The target is a Streptomyces AraC family ligand binding domain-containing protein: MEQALWTRARLGRCGPSLDLLTARFDKHVYSPHAHDEFTVGVCVGGSEVIDYRGGHIRTGPGSIVVLAPDEVHTGGPGNATDGYAYRALYADTTLLTEGTLGGLPHFREPLIDDPELAAAILSTHTELSACPDPLETESR

The starting antibody Fv has heavy (H:) and light (L:) chains, each numbered sequentially: VH: QVQLQQPGAELVMPGASVKLSCKASGYKVTDRATHWVKQRPGEGLEWIGEIYAMLDYTNDNQKFKGKATLTVDKSSSTAYMQLSSLTSEDSAVYYCARIGYYYKGGYLMDYWGQGTSVTVSS VL: DIQMTQSPSSLSASLGGKVTITCKASQDIIKDVAWYQHKPGKGPRLLIHYSSKLQPGIPSRFSGSGSGRDYSFSISNLEPVDIATYYCLQQESPLTFGAGTKLELK

Predicted starting complex, target first:
Amino acid sequence: MEQALWTRARLGRCGPSLDLLTARFDKHVYSPHAHDEFTVGVCVGGSEVIDYRGGHIRTGPGSIVVLAPDEVHTGGPGNATDGYAYRALYADTTLLTEGTLGGLPHFREPLIDDPELAAAILSTHTELSACPDPLETESR
Amino acid sequence: QVQLQQPGAELVMPGASVKLSCKASGYKVTDRATHWVKQRPGEGLEWIGEIYAMLDYTNDNQKFKGKATLTVDKSSSTAYMQLSSLTSEDSAVYYCARIGYYYKGGYLMDYWGQGTSVTVSS
Amino acid sequence: DIQMTQSPSSLSASLGGKVTITCKASQDIIKDVAWYQHKPGKGPRLLIHYSSKLQPGIPSRFSGSGSGRDYSFSISNLEPVDIATYYCLQQESPLTFGAGTKLELK
Repeated sequence: MEQALWTRARLGRCGPSLDLLTARFDKHVYSPHAHDEFTVGVCVGGSEVIDYRGGHIRTGPGSIVVLAPDEVHTGGPGNATDGYAYRALYADTTLLTEGTLGGLPHFREPLIDDPELAAAILSTHTELSACPDPLETESR
Repeated sequence: QVQLQQPGAELVMPGASVKLSCKASGYKVTDRATHWVKQRPGEGLEWIGEIYAMLDYTNDNQKFKGKATLTVDKSSSTAYMQLSSLTSEDSAVYYCARIGYYYKGGYLMDYWGQGTSVTVSS
Repeated sequence: DIQMTQSPSSLSASLGGKVTITCKASQDIIKDVAWYQHKPGKGPRLLIHYSSKLQPGIPSRFSGSGSGRDYSFSISNLEPVDIATYYCLQQESPLTFGAGTKLELK
């Protein structure tokens, strides 16, 4: 019924790691928390309500959420009947700063409406979750 | 530009089935949820359900379970709703809509078809 | 299921005037209420999301507000093109609309 399936992918022998979550919850509610990774999640079913930056984000199938490191957020079902299901990537900040101009990316809008990107994230998530060895070639 | 095309009218016999089409252009129909909404004459709007083909996801209003079946044909970029065992209660205008996501707004039916008027004759 | 009680069911108003339509939810909801305009022979048109945020291209004479259970929608400087039926929508599944408010001009 409710599930949380974690997988860890490592970029090289001593490189940064990427945590991958496949989750399905009926009524689970996350207390306010923060962590030191970027969270990129794609809703695959139902709806979630996330308290973030003093507002509410309602997700739905195909929506993308990006939560910045060290920012407090919650999560829980967006309705009484459907629960919520999503796939998430937790990217170490080291991974992202190596790919940027030496700073953490800043996302003004944490909810992204981009179906092609959602499909790409889900495809990558599936590939990385299925590979027990070091990380395969990333899309560039 | 985003458009959803629906046939204007369908005249059907009681007890029959009808399959209503909703052809998407300006986006891939498989890449977004398509919602269906019913409006009986002189009445308001009623949500039937949604389908998102890429995610293999459907969510139906329990009121329409067994009445409405939602499908998508990727090759024709068309979403469908089949209405079964038609009665006079099914005479209505049926709209399709695509979904968009808005920061702090949730997911919203942002583009709609013009509706198909279904008349179930006795 | 969450019910949205919309009032009034119909309105008559003068050109250039202002009208206000309300929706009351059967329980507290988050502020992601939407407002739609519906003209005969056309699909509904999204005007406002998140209770108060205008869609791109919607004139600023349309406005919305609310929290908890109580939500309102207003049109100022009424024009003939505003003749339509207006609906609120709440977004917890199953999605439910208000019963609608038919606006006529005098």

All structures and binding effects here are computed predictions, untested by experiment.

Is a mutant with H:tyrosine 57 to glycine, H:tyrosine 103 to asparagine and H:lysine 104 to arginine a better binder than the starting design?

Result: No, it is predicted to be far poorer. H:Tyr57 in CDR-H2 originally rests on target Gly45 and Pro61, and H:Tyr103 in CDR-H3 on target Glu109 and Pro110. Losing both rings may explain why the mutant has no reliable placement.

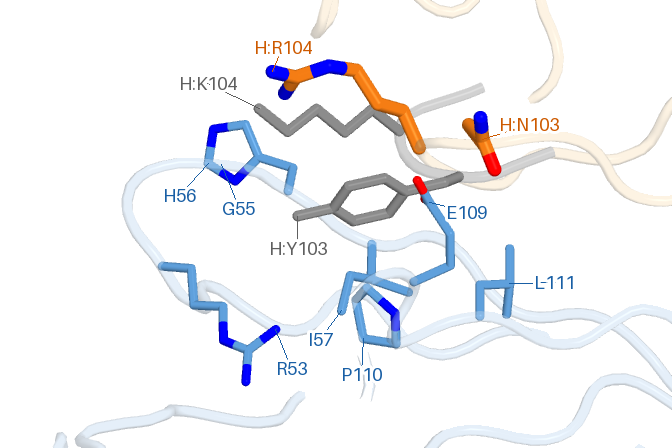
H:tyrosine 103 to asparagine and H:lysine 104 to arginine (old gray, new orange), near target His56, Glu109 and Pro110 (blue). These views use one predicted model apiece and draw its polar contacts as dashes; the text follows the consensus of the predictions, so the two can differ.

Do H:glutamate 50 to isoleucine, H:tyrosine 103 to methionine, L:aspartate 32 to glutamate and L:serine 93 to tyrosine leave binding unchanged?

Result: No, predicted binding drops sharply. Longer side chains may disrupt the L:Asp32 salt bridge to target Arg58 and the L:Ser93 hydrogen bond to target Asp82.

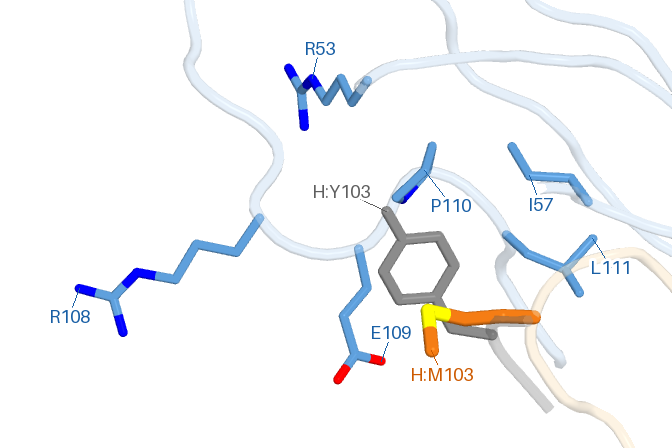
H:tyrosine 103 to methionine, overlaid on the earlier pose near target Glu109 and Pro110.

Do H:aspartate 31 to tyrosine, H:tyrosine 103 to aspartate and L:lysine 53 to asparagine weaken or strengthen the association?

Result: They greatly weaken the modelled association. The new contacts are uncertain, but H:Asp103 could be repelled by target Glu109, which the tyrosine lies against.

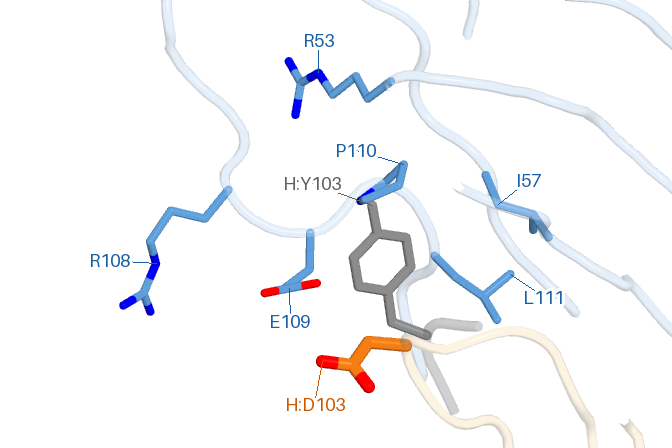
H:tyrosine 103 to aspartate, near target Glu109 and Pro110.

Does a mutant with H:leucine 55 to arginine, H:tyrosine 107 to arginine and L:tyrosine 50 to asparagine bind better than the running best?

Result: No, it is predicted to bind much worse. H:Leu55 covers target Val44 and Pro61, a nonpolar patch probably unsuited to charge. H:Tyr107 meets target Arg58, which may repel another arginine.

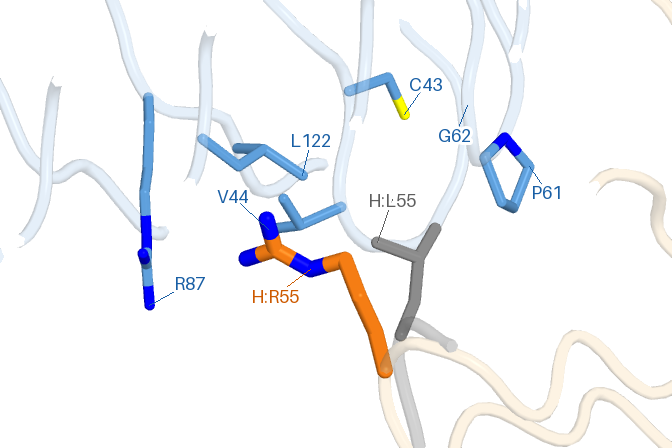
H:leucine 55 to arginine, overlaid on the earlier pose near target Val44 and Pro61.

Is binding unchanged by H:tyrosine 103 to arginine, H:lysine 104 to tyrosine, H:tyrosine 107 to serine and L:glutamine 91 to asparagine?

Result: No, computed binding falls steeply. H:Tyr107 and L:Gln91 both lean on target Arg58, and shortening them together may remove its support.

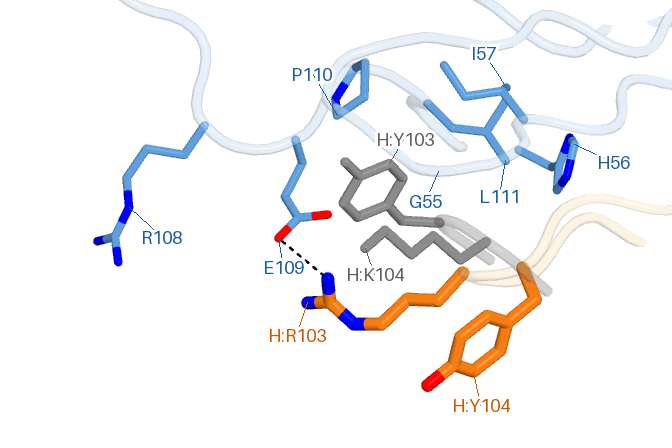
H:tyrosine 103 to arginine and H:lysine 104 to tyrosine, near target His56 and Glu109.

Do H:aspartate 31 to tryptophan, H:tyrosine 57 to aspartate and H:tyrosine 102 to isoleucine weaken or strengthen binding?

Result: They are predicted to weaken it greatly. Aspartate probably cannot reproduce the packing of H:Tyr57 on target Gly45 and Pro61, while tryptophan may crowd target Pro115, where H:Asp31 sits.

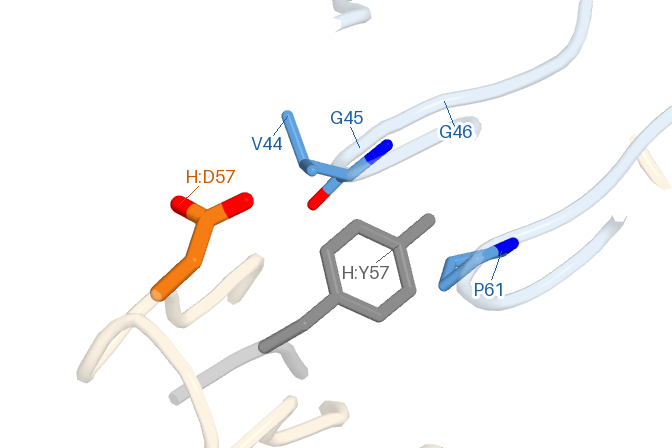
H:tyrosine 57 to aspartate, near target Gly45 and Pro61.

Do H:aspartate 31 to asparagine, H:tyrosine 103 to arginine, H:lysine 104 to tyrosine and H:tyrosine 107 to serine make a better binder?

Result: Yes, the predicted binding is better, and this becomes the running best. H:Arg103 adds a salt bridge to target Glu109 and a backbone hydrogen bond with target Leu111. H:Tyr104 takes over the ring packing on target Glu109 and Pro110, while H:Ser107 only grazes target Arg58.

The same CDR-H3 replacements fare badly when accompanied by L:Asn91 instead of H:Asn31, so context matters. Removing a negative charge near target Glu116 may help.

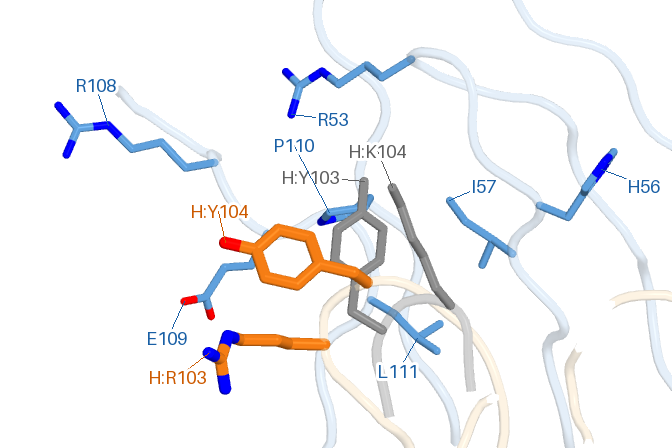
H:tyrosine 103 to arginine and H:lysine 104 to tyrosine, near target Glu109, Pro110 and Leu111.

Do H:tyrosine 102 to phenylalanine, H:glycine 106 to asparagine and L:tyrosine 50 to phenylalanine leave binding unchanged?

Result: No, expected binding goes far down. L:Tyr50 now hydrogen-bonds to the backbone of target His56, and phenylalanine lacks its hydroxyl. Enlarging H:Gly106 may also crowd target Arg58.

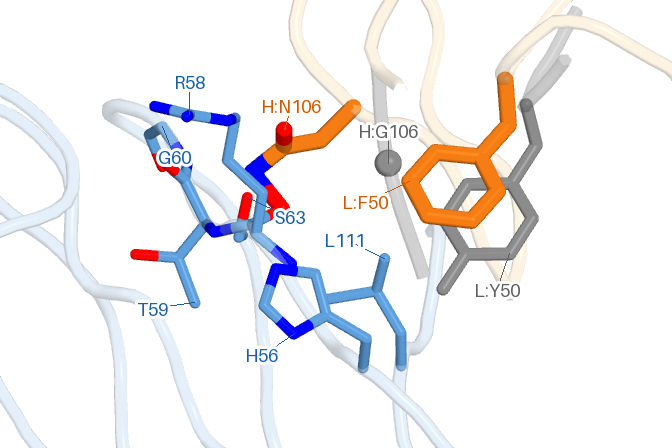
H:glycine 106 to asparagine and L:tyrosine 50 to phenylalanine, near target His56 and Arg58.

Is the association weakened or strengthened by H:tyrosine 52 to leucine, L:aspartate 32 to asparagine and L:glutamine 91 to asparagine?

Result: The predicted association strengthens, and all three carry forward. H:Leu52 keeps nonpolar contact with target Pro61, while H:Tyr101 takes over target Gly62. L:Asn32 touches target Arg58 without the former salt bridge, and L:Asn91 makes no lasting contact. Meanwhile, H:Arg103 trades packing on target Glu109 for hydrogen bonds to the backbone of target Tyr52 and His56, a rearrangement that may explain the gain.

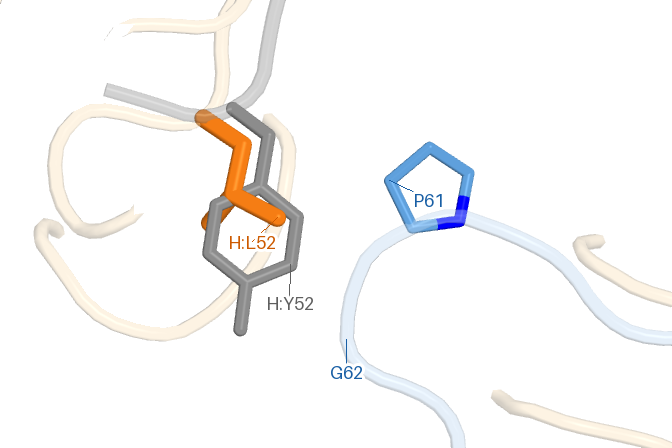
H:tyrosine 52 to leucine, near target Pro61 and Gly62.

Does a mutant with H:leucine 55 to isoleucine, H:glycine 105 to asparagine, H:glycine 106 to leucine and L:serine 93 to lysine beat the running best?

Result: No, it is modelled as a far poorer binder. Both glycines skim target Arg58, where the added bulk may not fit. Isoleucine branches closer to the backbone than leucine and may suit target Val44 and Pro61 less well.

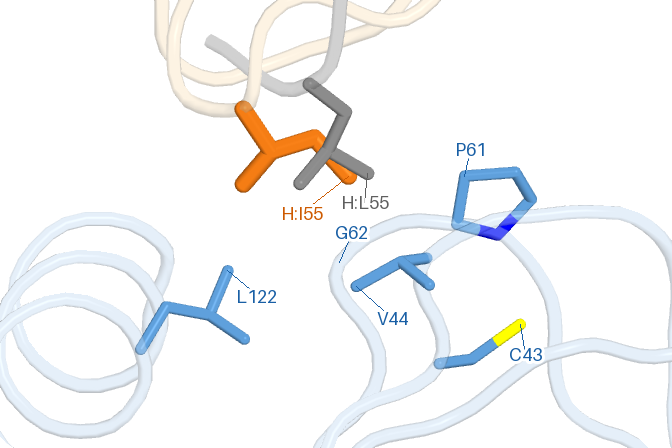
H:leucine 55 to isoleucine, near target Val44 and Pro61.

Does binding stay the same with H:isoleucine 99 to threonine, H:glycine 105 to aspartate and L:leucine 95 to proline?

Result: No, predicted binding goes up, making this the running best. Direct contacts explain little: of the three positions, only H:105 brushes the target, at Arg58, before and after. Elsewhere, L:Asn32 loosens from target Arg58, L:Glu92 gains a salt bridge to it, and L:Ser93 regains its hydrogen bond to target Asp82. Reshaped loops may be responsible.

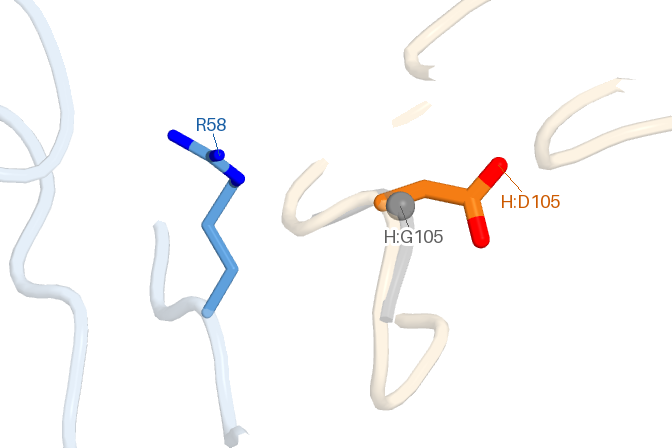
H:glycine 105 to aspartate, near target Arg58.

Do H:glycine 106 to histidine, L:asparagine 32 to glycine and L:tyrosine 50 to arginine weaken or strengthen the association?

Result: They sharply weaken the computed association. Histidine may lack room beside target Arg58 and Thr59, and arginine removes the L:Tyr50 ring that rests on target His56.

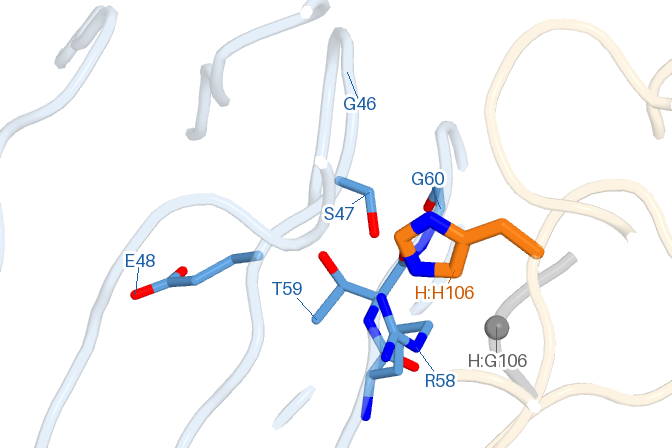
H:glycine 106 to histidine, overlaid on the earlier pose near target Arg58 and Thr59.

Do H:leucine 55 to phenylalanine, H:arginine 103 to tryptophan and H:tyrosine 104 to isoleucine improve on the running best?

Result: No, predicted binding is far poorer. Tryptophan probably cannot match the hydrogen bonds from H:Arg103 to the target backbone. Isoleucine may lose the H:Tyr104 contact with target His56, and phenylalanine may crowd target Val44.

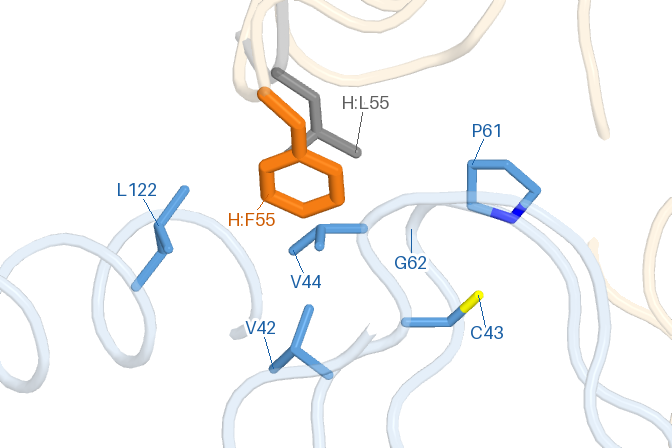
H:leucine 55 to phenylalanine, near target Val44 and Pro61.

Is binding unchanged by H:arginine 103 to tyrosine, H:tyrosine 104 to lysine, H:aspartate 105 to glycine and H:serine 107 to tyrosine?

Result: No, restoring these starting residues lowers predicted binding. H:Tyr103 still meets target Ile57 and Pro110, and H:Tyr107 gains packing along target Thr59 to Pro61. However, H:103 and H:104 lose their hydrogen bonds to target Tyr52, His56 and Arg58, suggesting that these outweigh the extra packing.

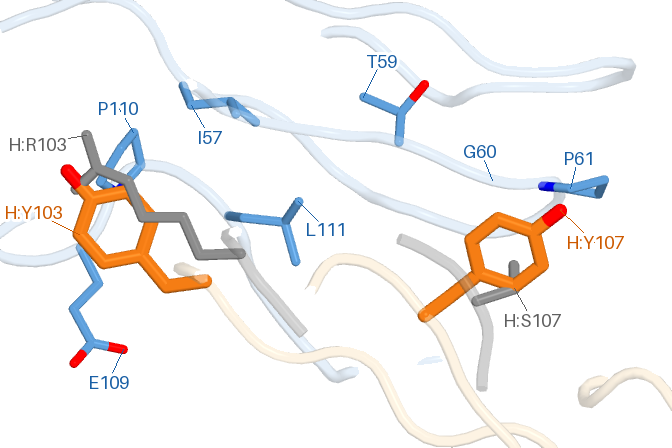
H:arginine 103 to tyrosine and H:serine 107 to tyrosine, near target Ile57, Gly60 and Pro110.

Do H:tyrosine 57 to arginine, H:arginine 103 to serine and L:serine 93 to tyrosine weaken or strengthen binding?

Result: They are expected to weaken it severely. Serine is probably too short to span the contacts of H:Arg103. The other replacements endanger packing on target Pro61 and the hydrogen bond to target Asp82.

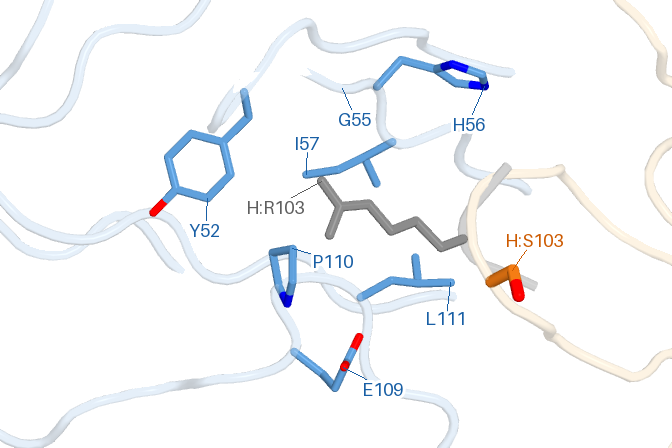
H:arginine 103 to serine, overlaid on the earlier pose near target Tyr52 and His56.

Is a mutant with H:leucine 52 to valine, H:arginine 103 to lysine and L:tyrosine 50 to valine better than the running best?

Result: No, it is predicted to bind far worse. Lysine keeps the charge but lacks arginine's flat array of hydrogen-bond donors. The valines may also fall short of target Pro61 and His56, so the cause is not isolated.

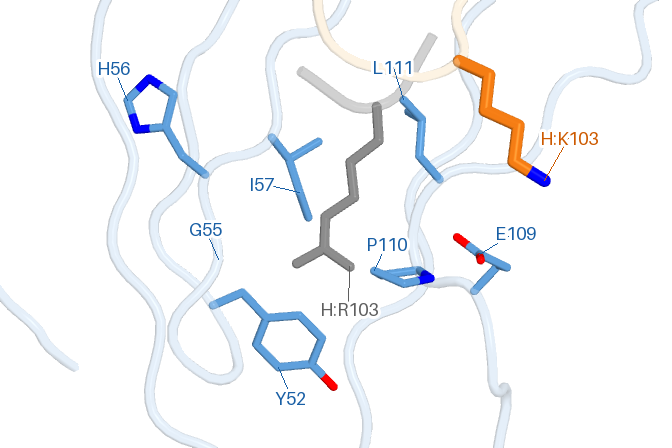
H:arginine 103 to lysine, near target Tyr52 and His56.

The overall best, predicted to bind far better than the start, carries H:Asn31, H:Leu52, H:Thr99, H:Arg103, H:Tyr104, H:Asp105, H:Ser107, L:Asn32, L:Asn91 and L:Pro95: VH: QVQLQQPGAELVMPGASVKLSCKASGYKVTNRATHWVKQRPGEGLEWIGEILAMLDYTNDNQKFKGKATLTVDKSSSTAYMQLSSLTSEDSAVYYCARTGYYRYDGSLMDYWGQGTSVTVSS VL: DIQMTQSPSSLSASLGGKVTITCKASQDIIKNVAWYQHKPGKGPRLLIHYSSKLQPGIPSRFSGSGSGRDYSFSISNLEPVDIATYYCLQNESPPTFGAGTKLELK

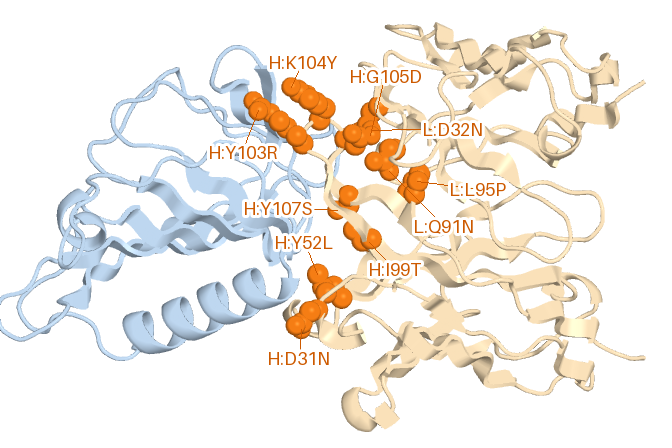
The final complex, with the target pale blue, the binder pale orange and replaced side chains as orange spheres.

What, then, does this target want? The predictions favor a CDR-H3 that hydrogen-bonds along the target strand containing His56 and Arg58, with arginine at H:103 and tyrosine at H:104. They favor leucines at H:52 and H:55 and a ring at H:57 around target Pro61, plus L:Tyr50 against target His56.

Polar partners complete the modelled interface: L:Glu92 for target Arg58, L:Ser93 for target Asp82, H:Asn31 for target Glu116, and the never-replaced H:Arg32 and H:Tyr101 for target Asp113.

The predictions disfavor enlarging H:Gly106, placing charge at H:55 or H:57, putting bulk at L:93, and giving up H:Arg103 or L:Tyr50. Because every mutant combines replacements, each single-position preference remains an inference.